A methionine opens the target chain, at the tip of a short, lysine-rich loop that leads into highly charged helices. The target was large ribosomal subunit protein uL29 from the Microgenomates group, and the binder was a 124-residue nanobody.

Target sequence: MKKDLKEIYSKTEKELRDLVKEKREELFRLNLDLRQNKLKNTRSIFNTRKEIARLLTLIREKELVLRQAPPEADRQDKTPKEAKQL

Starting nanobody: QVQLQESGGGLVQAGGSLRLSCTVSGRIGRYNTLGWFRQAAGKGREFVAAMLWDSDNTYHTDSVKGRFTISKDSAKNTMYLQMNSLKPEDTAVYYCAHSHSLWISVDEEDYDNWGQGTQVTVSS

The two are predicted to dock like this:
């Protein structure tokens, strides 16, 4: 059972992209260790790839939310738009 | 490579306290997980507690919640397990473990690197 990390869900798209970059660097080092026979648990490569995929999914989810709510550029308090609606 | 070394085990009477240390050599990534597992004689290795290295996000198994506290000292690259109100059933070899995953897991197969273990014995 894995426990979700609330902190990761609160990060911005840019912060998540920086984390993806860091995880890709970790994956590169793991692959290098594998080629040098220094990696004891080779499942770490598979698990690190899964982590990258999860982060990219979160980035996509944040992209969809931002496109659906561009008018809340400032804090958002809300003011009902009573424009005209009738 | 990440290498782990536990210390602080020993013999203690029931109700006593003990603090385990896990010193890490090598790089710990910002969003890596460190955890504690234990193995009683004749049993499988079971999860105790874990934390995300670059945050205060922690998780403890129910049987130790309220008694054990996981913590860290980032400057010393060391994780701790403070064990209070110890019971004889806490007797086991305690292992620290490291995962490249940013998601805390209770499954030992998700952890990439392991220490050699330190014995904790709680007498009646």
């Amino acid at each position: 059972m894995k426990k979700d990390l609330k902190e990761i869900y609160s990060k911005t798209e840019k912060e998540l992209r920086d984390l993806v970059k860091e995880k890709r660097e970790e994956l590169f080092r793991l692959n290098l260790d594998l080629r040098q026979n220094k990696l004891k648990n080779t499942r770490s490569i598979f698990n690190t790839r899964k982590e990258i995929a999860r982060l990219l999914t979160l980035i996509r989810e944040k992209e969809l939310v931002l496109r659906q709510a561009p008018p809340e550029a400032d804090r958002q308090d809300k003011t009902p738009k009573e424009a005209k609606q009738l | 490579q990440v290498q782990l070394q536990e210390s602080g085990g020993g013999l203690v009477q029931a109700g006593g306290s003990l603090r385990l240390s896990c010193t890490v050599s090598g790089r710990i990534g910002r969003y890596n997980t460190l955890g504690w597992f234990r193995q009683a004689a004749g049993k499988g290795r079971e999860f105790v507690a874990a934390m995300l290295w670059d945050s205060d996000n922690t998780y403890h198994t129910d049987s130790v919640k309220g008694r054990f506290t996981i913590s860290k000292d980032s400057a010393k690259n060391t994780m701790y397990l403070q064990m209070n109100s110890l019971k004889p059933e806490d007797t086991a070899v305690y292992y620290c473990a490291h995962s490249h995953s940013l998601w805390i897991s209770v499954d030992e197969e998700d952890y990439d690197n392991w220490g050699q273990g330190t014995q904790v014995t709680v007498s009646s």

All structures and binding outcomes here came from computational prediction, and none was measured. Numbering runs sequentially along each chain rather than by an antibody scheme. Every edit was made in the nanobody, on the best design so far, called the reference.

The first variant carried S101D in CDR3. The starting design had no reliable pose, so Ser101 had no assignable partners. Predicted target engagement was reduced. The variant also lacked a reliable pose, leaving no contacts to explain the drop.

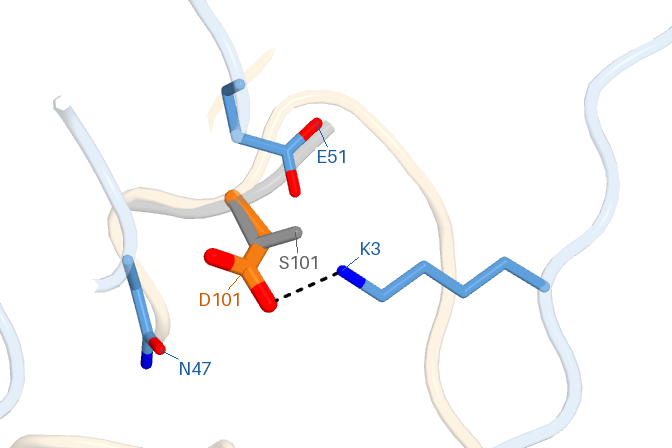
S101D with target Lys3, Asn47 and Glu51; in all close-ups the old side chain is gray, the new one orange and target residues blue. The close-ups each come from a single predicted structure, whose polar contacts are dashed; a bond that most other predictions lack is treated as absent in the text.

Next, S101D was paired with S105Y, at another CDR3 serine without known partners. With both introduced, the modelled complex was weaker. Again no dependable pose emerged, and the starting design remained the reference.

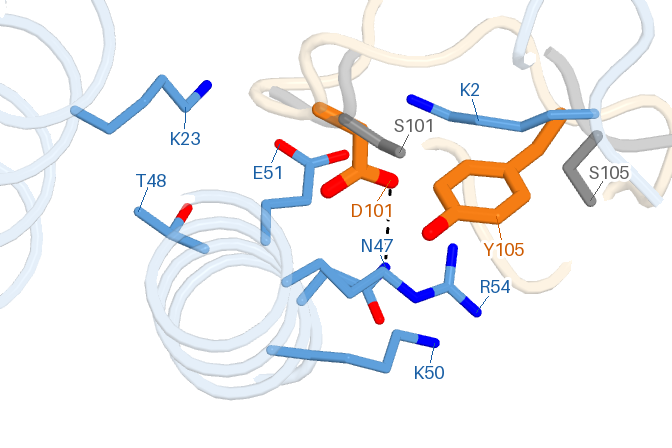
S101D and S105Y with target Lys2, Asn47, Glu51 and Arg54.

N57S shortened a CDR2 asparagine whose contacts were likewise undefined. The binding prediction improved, and this variant became the reference. A credible pose appeared, with Ser57 hydrogen-bonded to target Glu7. A small hydroxyl side chain probably fitted beside that carboxylate better than the longer amide.

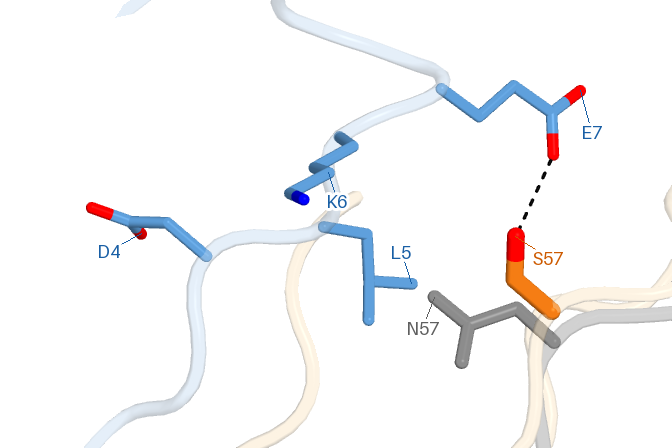
N57S with target Asp4, Leu5 and Glu7.

D112A removed a CDR3 carboxylate. Asp112 had hydrogen-bonded to target Asn47, bonded through its backbone to Asn41 and rested against Ser44. Predicted affinity held steady, and the edit was not kept. Ala112 only grazed target Asn41 and Ser44. Binder Asp110 gained a salt bridge to target Arg43 while binder Trp103 lost its hydrogen bond to target Glu51, so gains and losses may have cancelled.

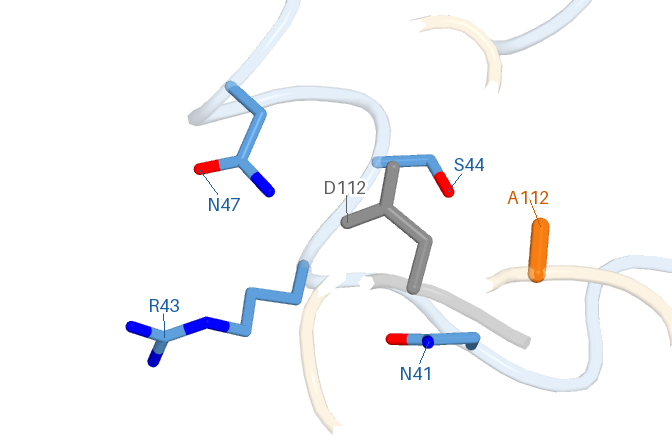
D112A with target Asn41, Arg43, Ser44 and Asn47.

D54Y and H100Y came together. Asp54 in CDR2 had no lasting contact. His100 in CDR3 lay against target Glu26, Leu30 and Ser44, hydrogen-bonding to Glu26 and, through its backbone, to Lys23. Computed engagement was comparable, and the reference stood. Tyr54 found no steady partner. Tyr100 kept the packing and backbone bond without the bond to Glu26, suggesting that bond was dispensable.

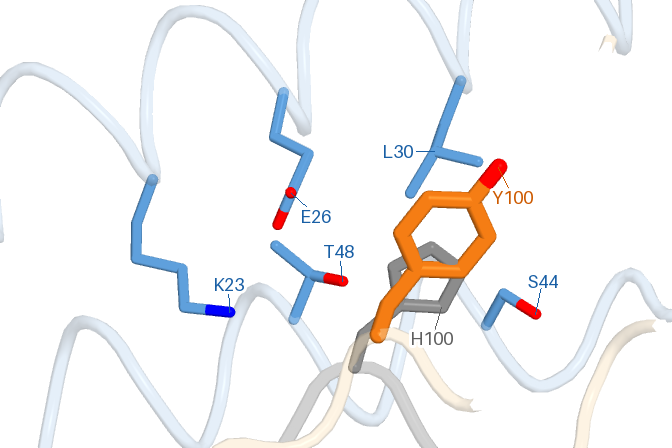
H100Y with target Lys23, Glu26, Leu30 and Ser44.

R30K changed a CDR1 arginine that packed against target Glu22 and formed a salt bridge with it. The modelled complex was about as tight as before, and arginine stayed. Lys30 still touched Glu22 without the bridge, which apparently contributed little.

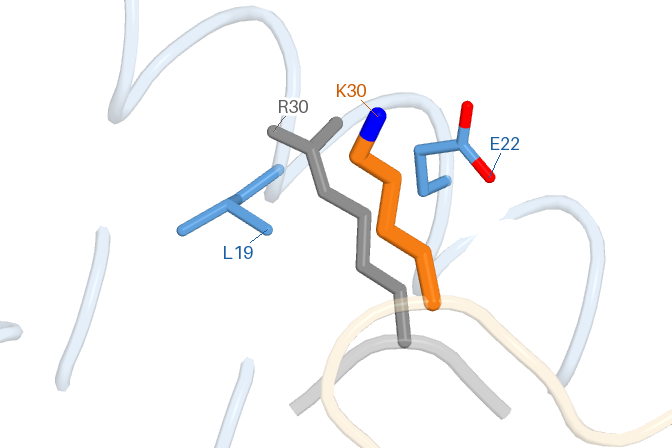
R30K with target Leu19 and Glu22.

L102M was combined with D112I in CDR3. Leu102 had packed against target Ile8 and Leu55, with a backbone hydrogen bond to Glu51, while Asp112 met target Asn41, Ser44 and Asn47. The binding prediction was essentially unchanged, and neither edit was retained. Met102 kept Leu55 and the backbone bond, trading Ile8 for packing against Lys23 and Glu51. Ile112 leaned on Asn41 and Ser44. Both positions seemed to tolerate these nonpolar replacements.

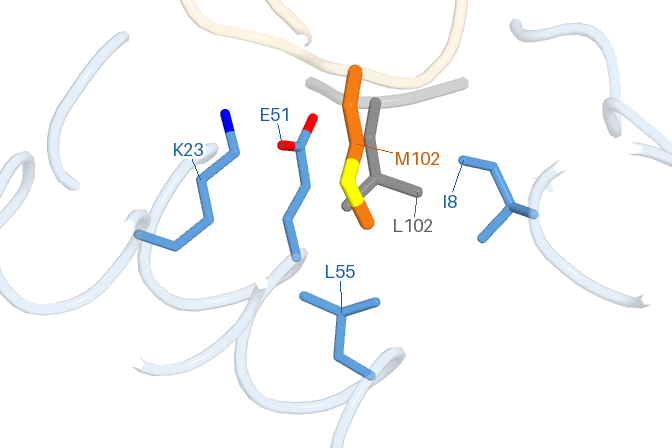
L102M with target Ile8, Lys23, Glu51 and Leu55.

S55R and D107M replaced a CDR2 serine hydrogen-bonded to target Glu7 and a CDR3 aspartate bonded to the backbone of target Met1. Predicted affinity fell, and the pair was dropped. No reliable pose remained. Losing either polar contact could have been responsible, as could the bulk of arginine.

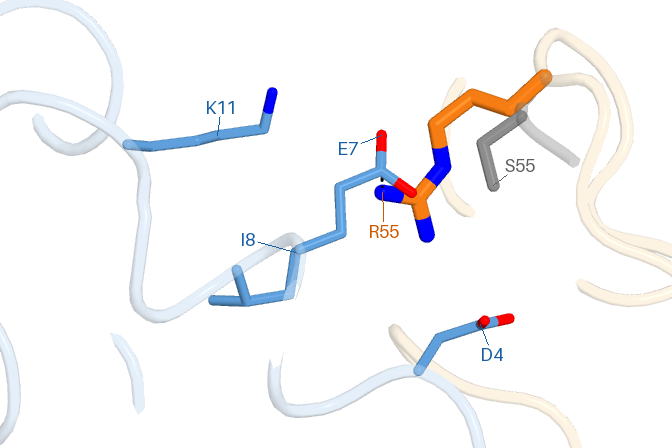
S55R with target Asp4, Glu7, Ile8 and Lys11.

H100Q took away the CDR3 ring that lay against target Glu26, Leu30 and Ser44. Modelled engagement was reduced, the pose became uncertain, and histidine stayed. Glutamine can hydrogen-bond but has no ring. Since tyrosine had preserved the pose, a flat packing surface was probably what this position needed.

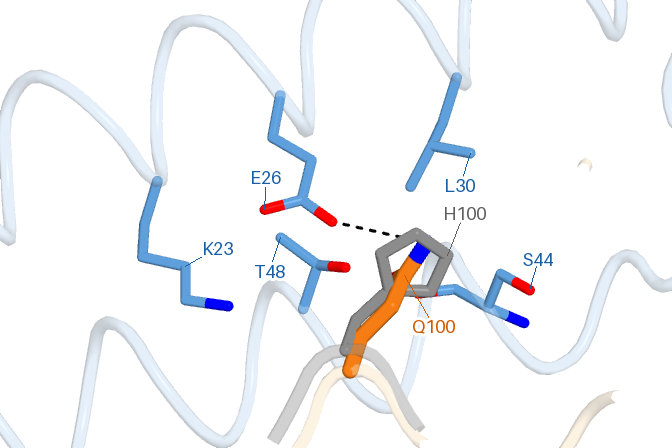
H100Q with target Lys23, Glu26, Leu30 and Ser44.

H100Y returned at that same patch, now with V106T. Val106 in CDR3 had touched target Met1 and shared a backbone-to-backbone hydrogen bond with it. The predicted complex was tighter, and both edits entered the reference. Tyr100 preserved the ring packing. Thr106 kept the backbone pairing and added a hydrogen bond to the Met1 backbone, while binder Asp112 now used its side chain to bond to target Asn41 and Ser44. Threonine, shaped like valine but bearing a hydroxyl, plausibly helped, though neither edit was tested alone.

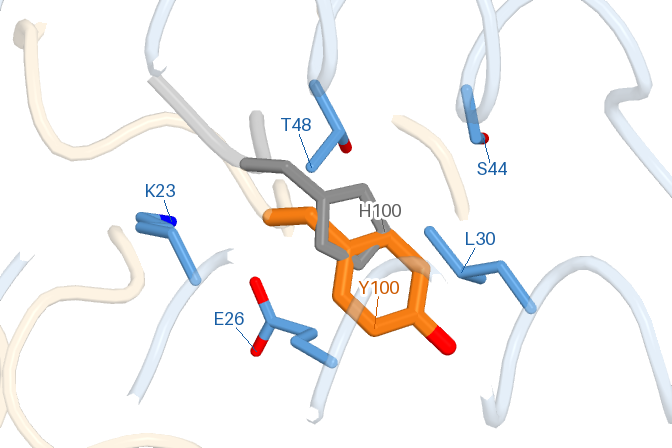
H100Y with target Lys23, Glu26, Leu30 and Ser44.

I104T and Y111E both altered CDR3. Ile104 had paired its backbone with target Lys3 and packed against Leu5, whereas Tyr111 only brushed target Asn41. The binding prediction was far weaker, and both edits were discarded. The variant had no trustworthy pose. Losing hydrophobic contact with Leu5 was a plausible cause, but the new glutamate could also have disturbed the loop.

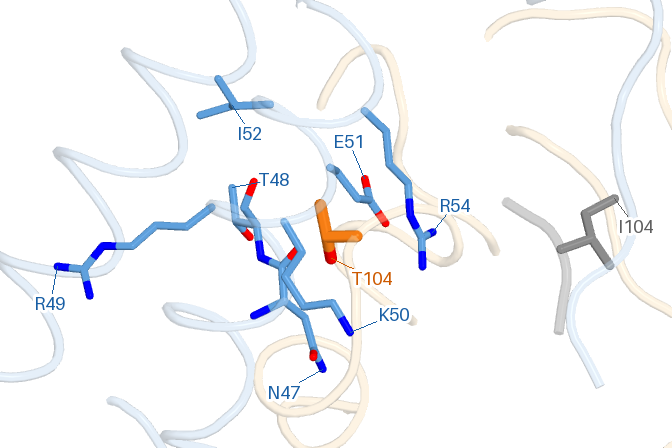
I104T, with the variant laid onto the earlier design's pose, shown with target Asn47, Thr48, Glu51 and Arg54.

R30K was tried on the updated reference, where Arg30 still formed its salt bridge with target Glu22. Computed affinity held about level, and the edit was not adopted. Lys30 again touched Glu22 without a bridge, and binder Tyr31 lost contact with target Ile8. Either basic residue seemed acceptable here.

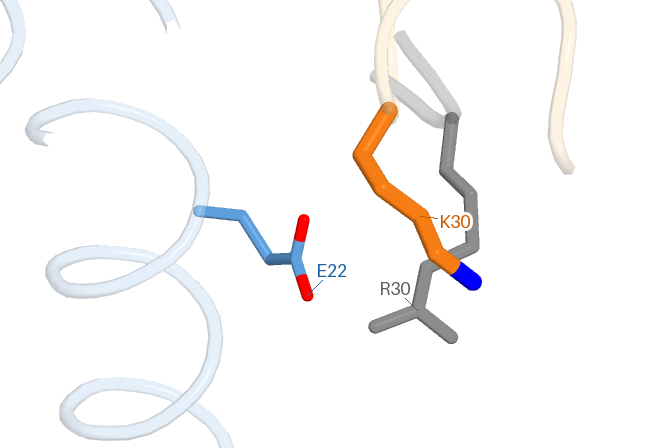
R30K with target Glu22.

T106R replaced the CDR3 threonine hydrogen-bonded to the backbone of target Met1. Predicted engagement declined, so threonine stayed. Arg106 held no stable contact, and binder Leu52 and Tyr59 lost their packing against target Leu5 and Lys3, respectively. Unlike compact valine or threonine, a long cation probably sat poorly beside the positively charged start of the target.

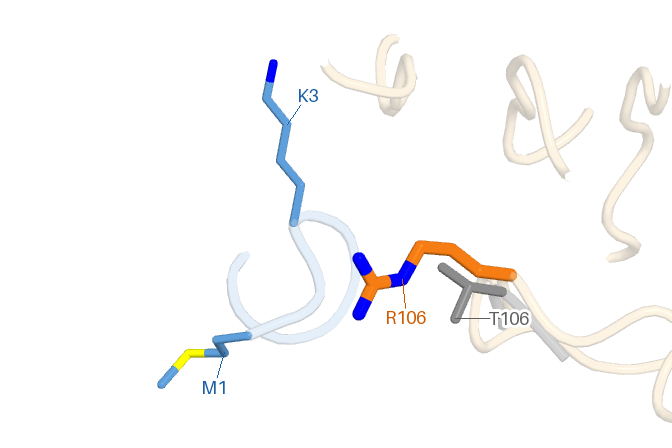
T106R with target Met1 and Lys3.

R27E was paired with S57V. Arg27 in CDR1 had rested against target Arg29 despite their like charges, and Ser57 in CDR2 had touched target Leu5 and hydrogen-bonded to Glu7. The modelled complex was weaker, and neither edit was kept. Glu27 formed a salt bridge with Arg29, but Val57 touched only target Asp4, and binder Ser55 also lost its bond to Glu7. Releasing Glu7 may have outweighed the better charge match, although the edits were not separated.

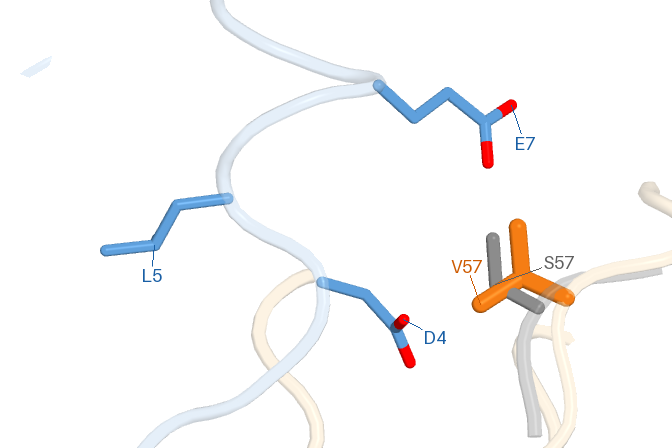
S57V with target Asp4, Leu5 and Glu7.

N32G removed a CDR1 amide that hydrogen-bonded to target Glu26. Predicted binding weakened sharply, no dependable pose survived, and asparagine stayed. Glycine offers no side-chain donor and loosens the backbone, so the edit may have cost both the bond and the shape of the loop.

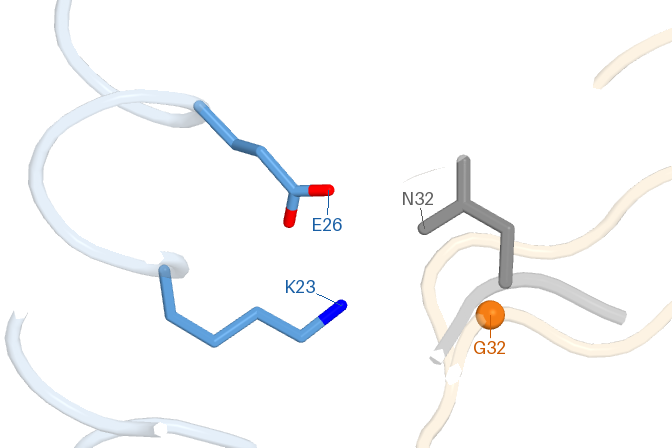
N32G with target Lys23 and Glu26.

S55L replaced the other CDR2 serine hydrogen-bonded to target Glu7. Expected affinity fell, and the reference stood. Leu55 lay against Glu7 but could not bond to its carboxylate. Together with the earlier arginine variant, this suggested a preference for a small polar residue.

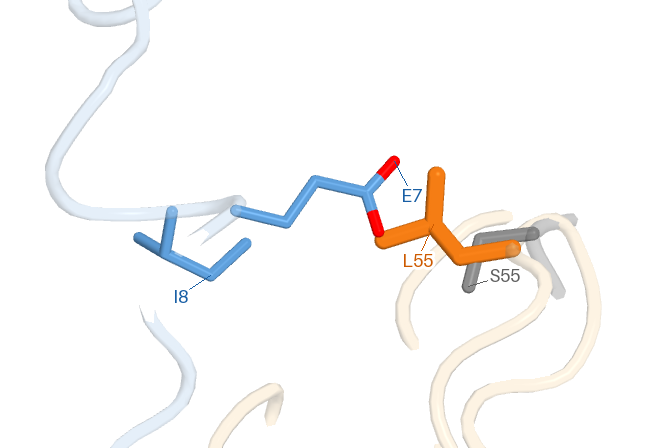
S55L with target Glu7 and Ile8.

S101D and D112A were then combined in CDR3. Ser101 had hydrogen-bonded to target Glu51, and Asp112 to target Asn41 and Ser44. Computed engagement improved, and this variant became the reference. Asp101 formed a salt bridge with target Lys2 and a hydrogen bond to Asn47, despite lying near the like charge of Glu51. Ala112 scarcely reached Ser44. Binder Leu102 gained packing against target Leu19, and binder Trp103 against target Leu55. Alone in earlier backgrounds, S101D had lowered the prediction and D112A had been neutral. The gain therefore seemed to depend on their pairing or on the edits accumulated since.

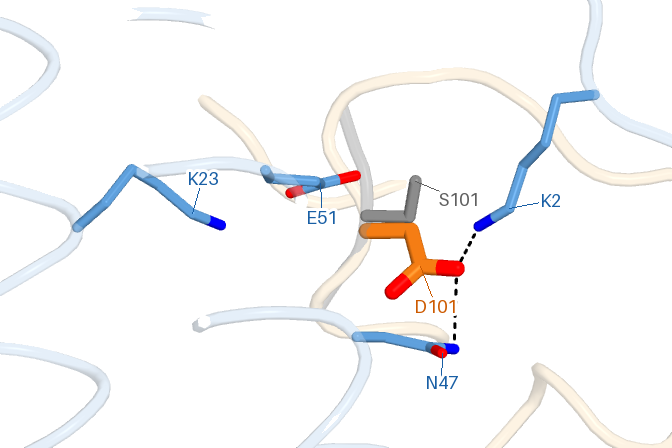
S101D with target Lys2, Lys23, Asn47 and Glu51.

That variant was the best overall, carrying N57S, H100Y, S101D, V106T and D112A. Its predicted binding was far better than that of the start, and its modelled interface was confident.

Final nanobody: QVQLQESGGGLVQAGGSLRLSCTVSGRIGRYNTLGWFRQAAGKGREFVAAMLWDSDSTYHTDSVKGRFTISKDSAKNTMYLQMNSLKPEDTAVYYCAHSYDLWISTDEEDYANWGQGTQVTVSS

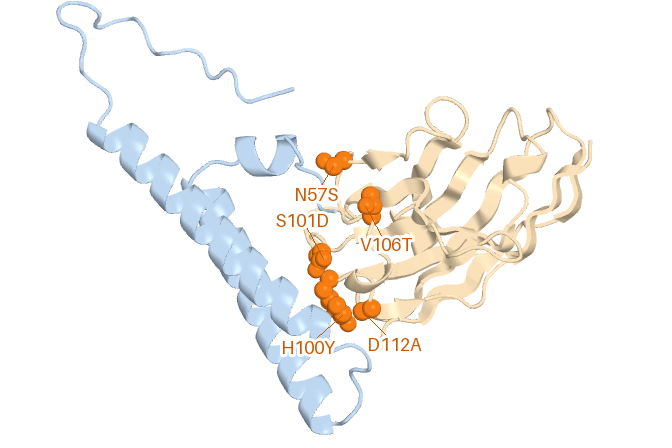
The whole final complex, with the target pale blue, the binder pale orange and side chains differing from the start as orange spheres.

Against this target, the predictions favored an interface carried by CDR3. It had an aromatic ring at binder position 100 against target Glu26, Leu30 and Ser44, and hydrophobic Leu102, Trp103 and Ile104 covering target Leu5, Ile8, Leu19 and Leu55. Binder Ile104 and a compact Thr106 paired with the backbone of target Lys3 and Met1. Around this core, binder Asp101, Glu109 and Asp110 met target Lys2 and Arg43, though Asp101 was favored only in the final context. The target's glutamates were best served by small hydrogen-bond donors: binder Ser55 and Ser57 for Glu7, and binder Asn32 for Glu26. Binder positions 30 and 112 were more forgiving.

The predictions argued against bulky or nonpolar residues facing target Glu7, and against glycine at binder position 32, glutamine at 100 or arginine at 106. They also disfavored making positions 104 and 111 more polar together.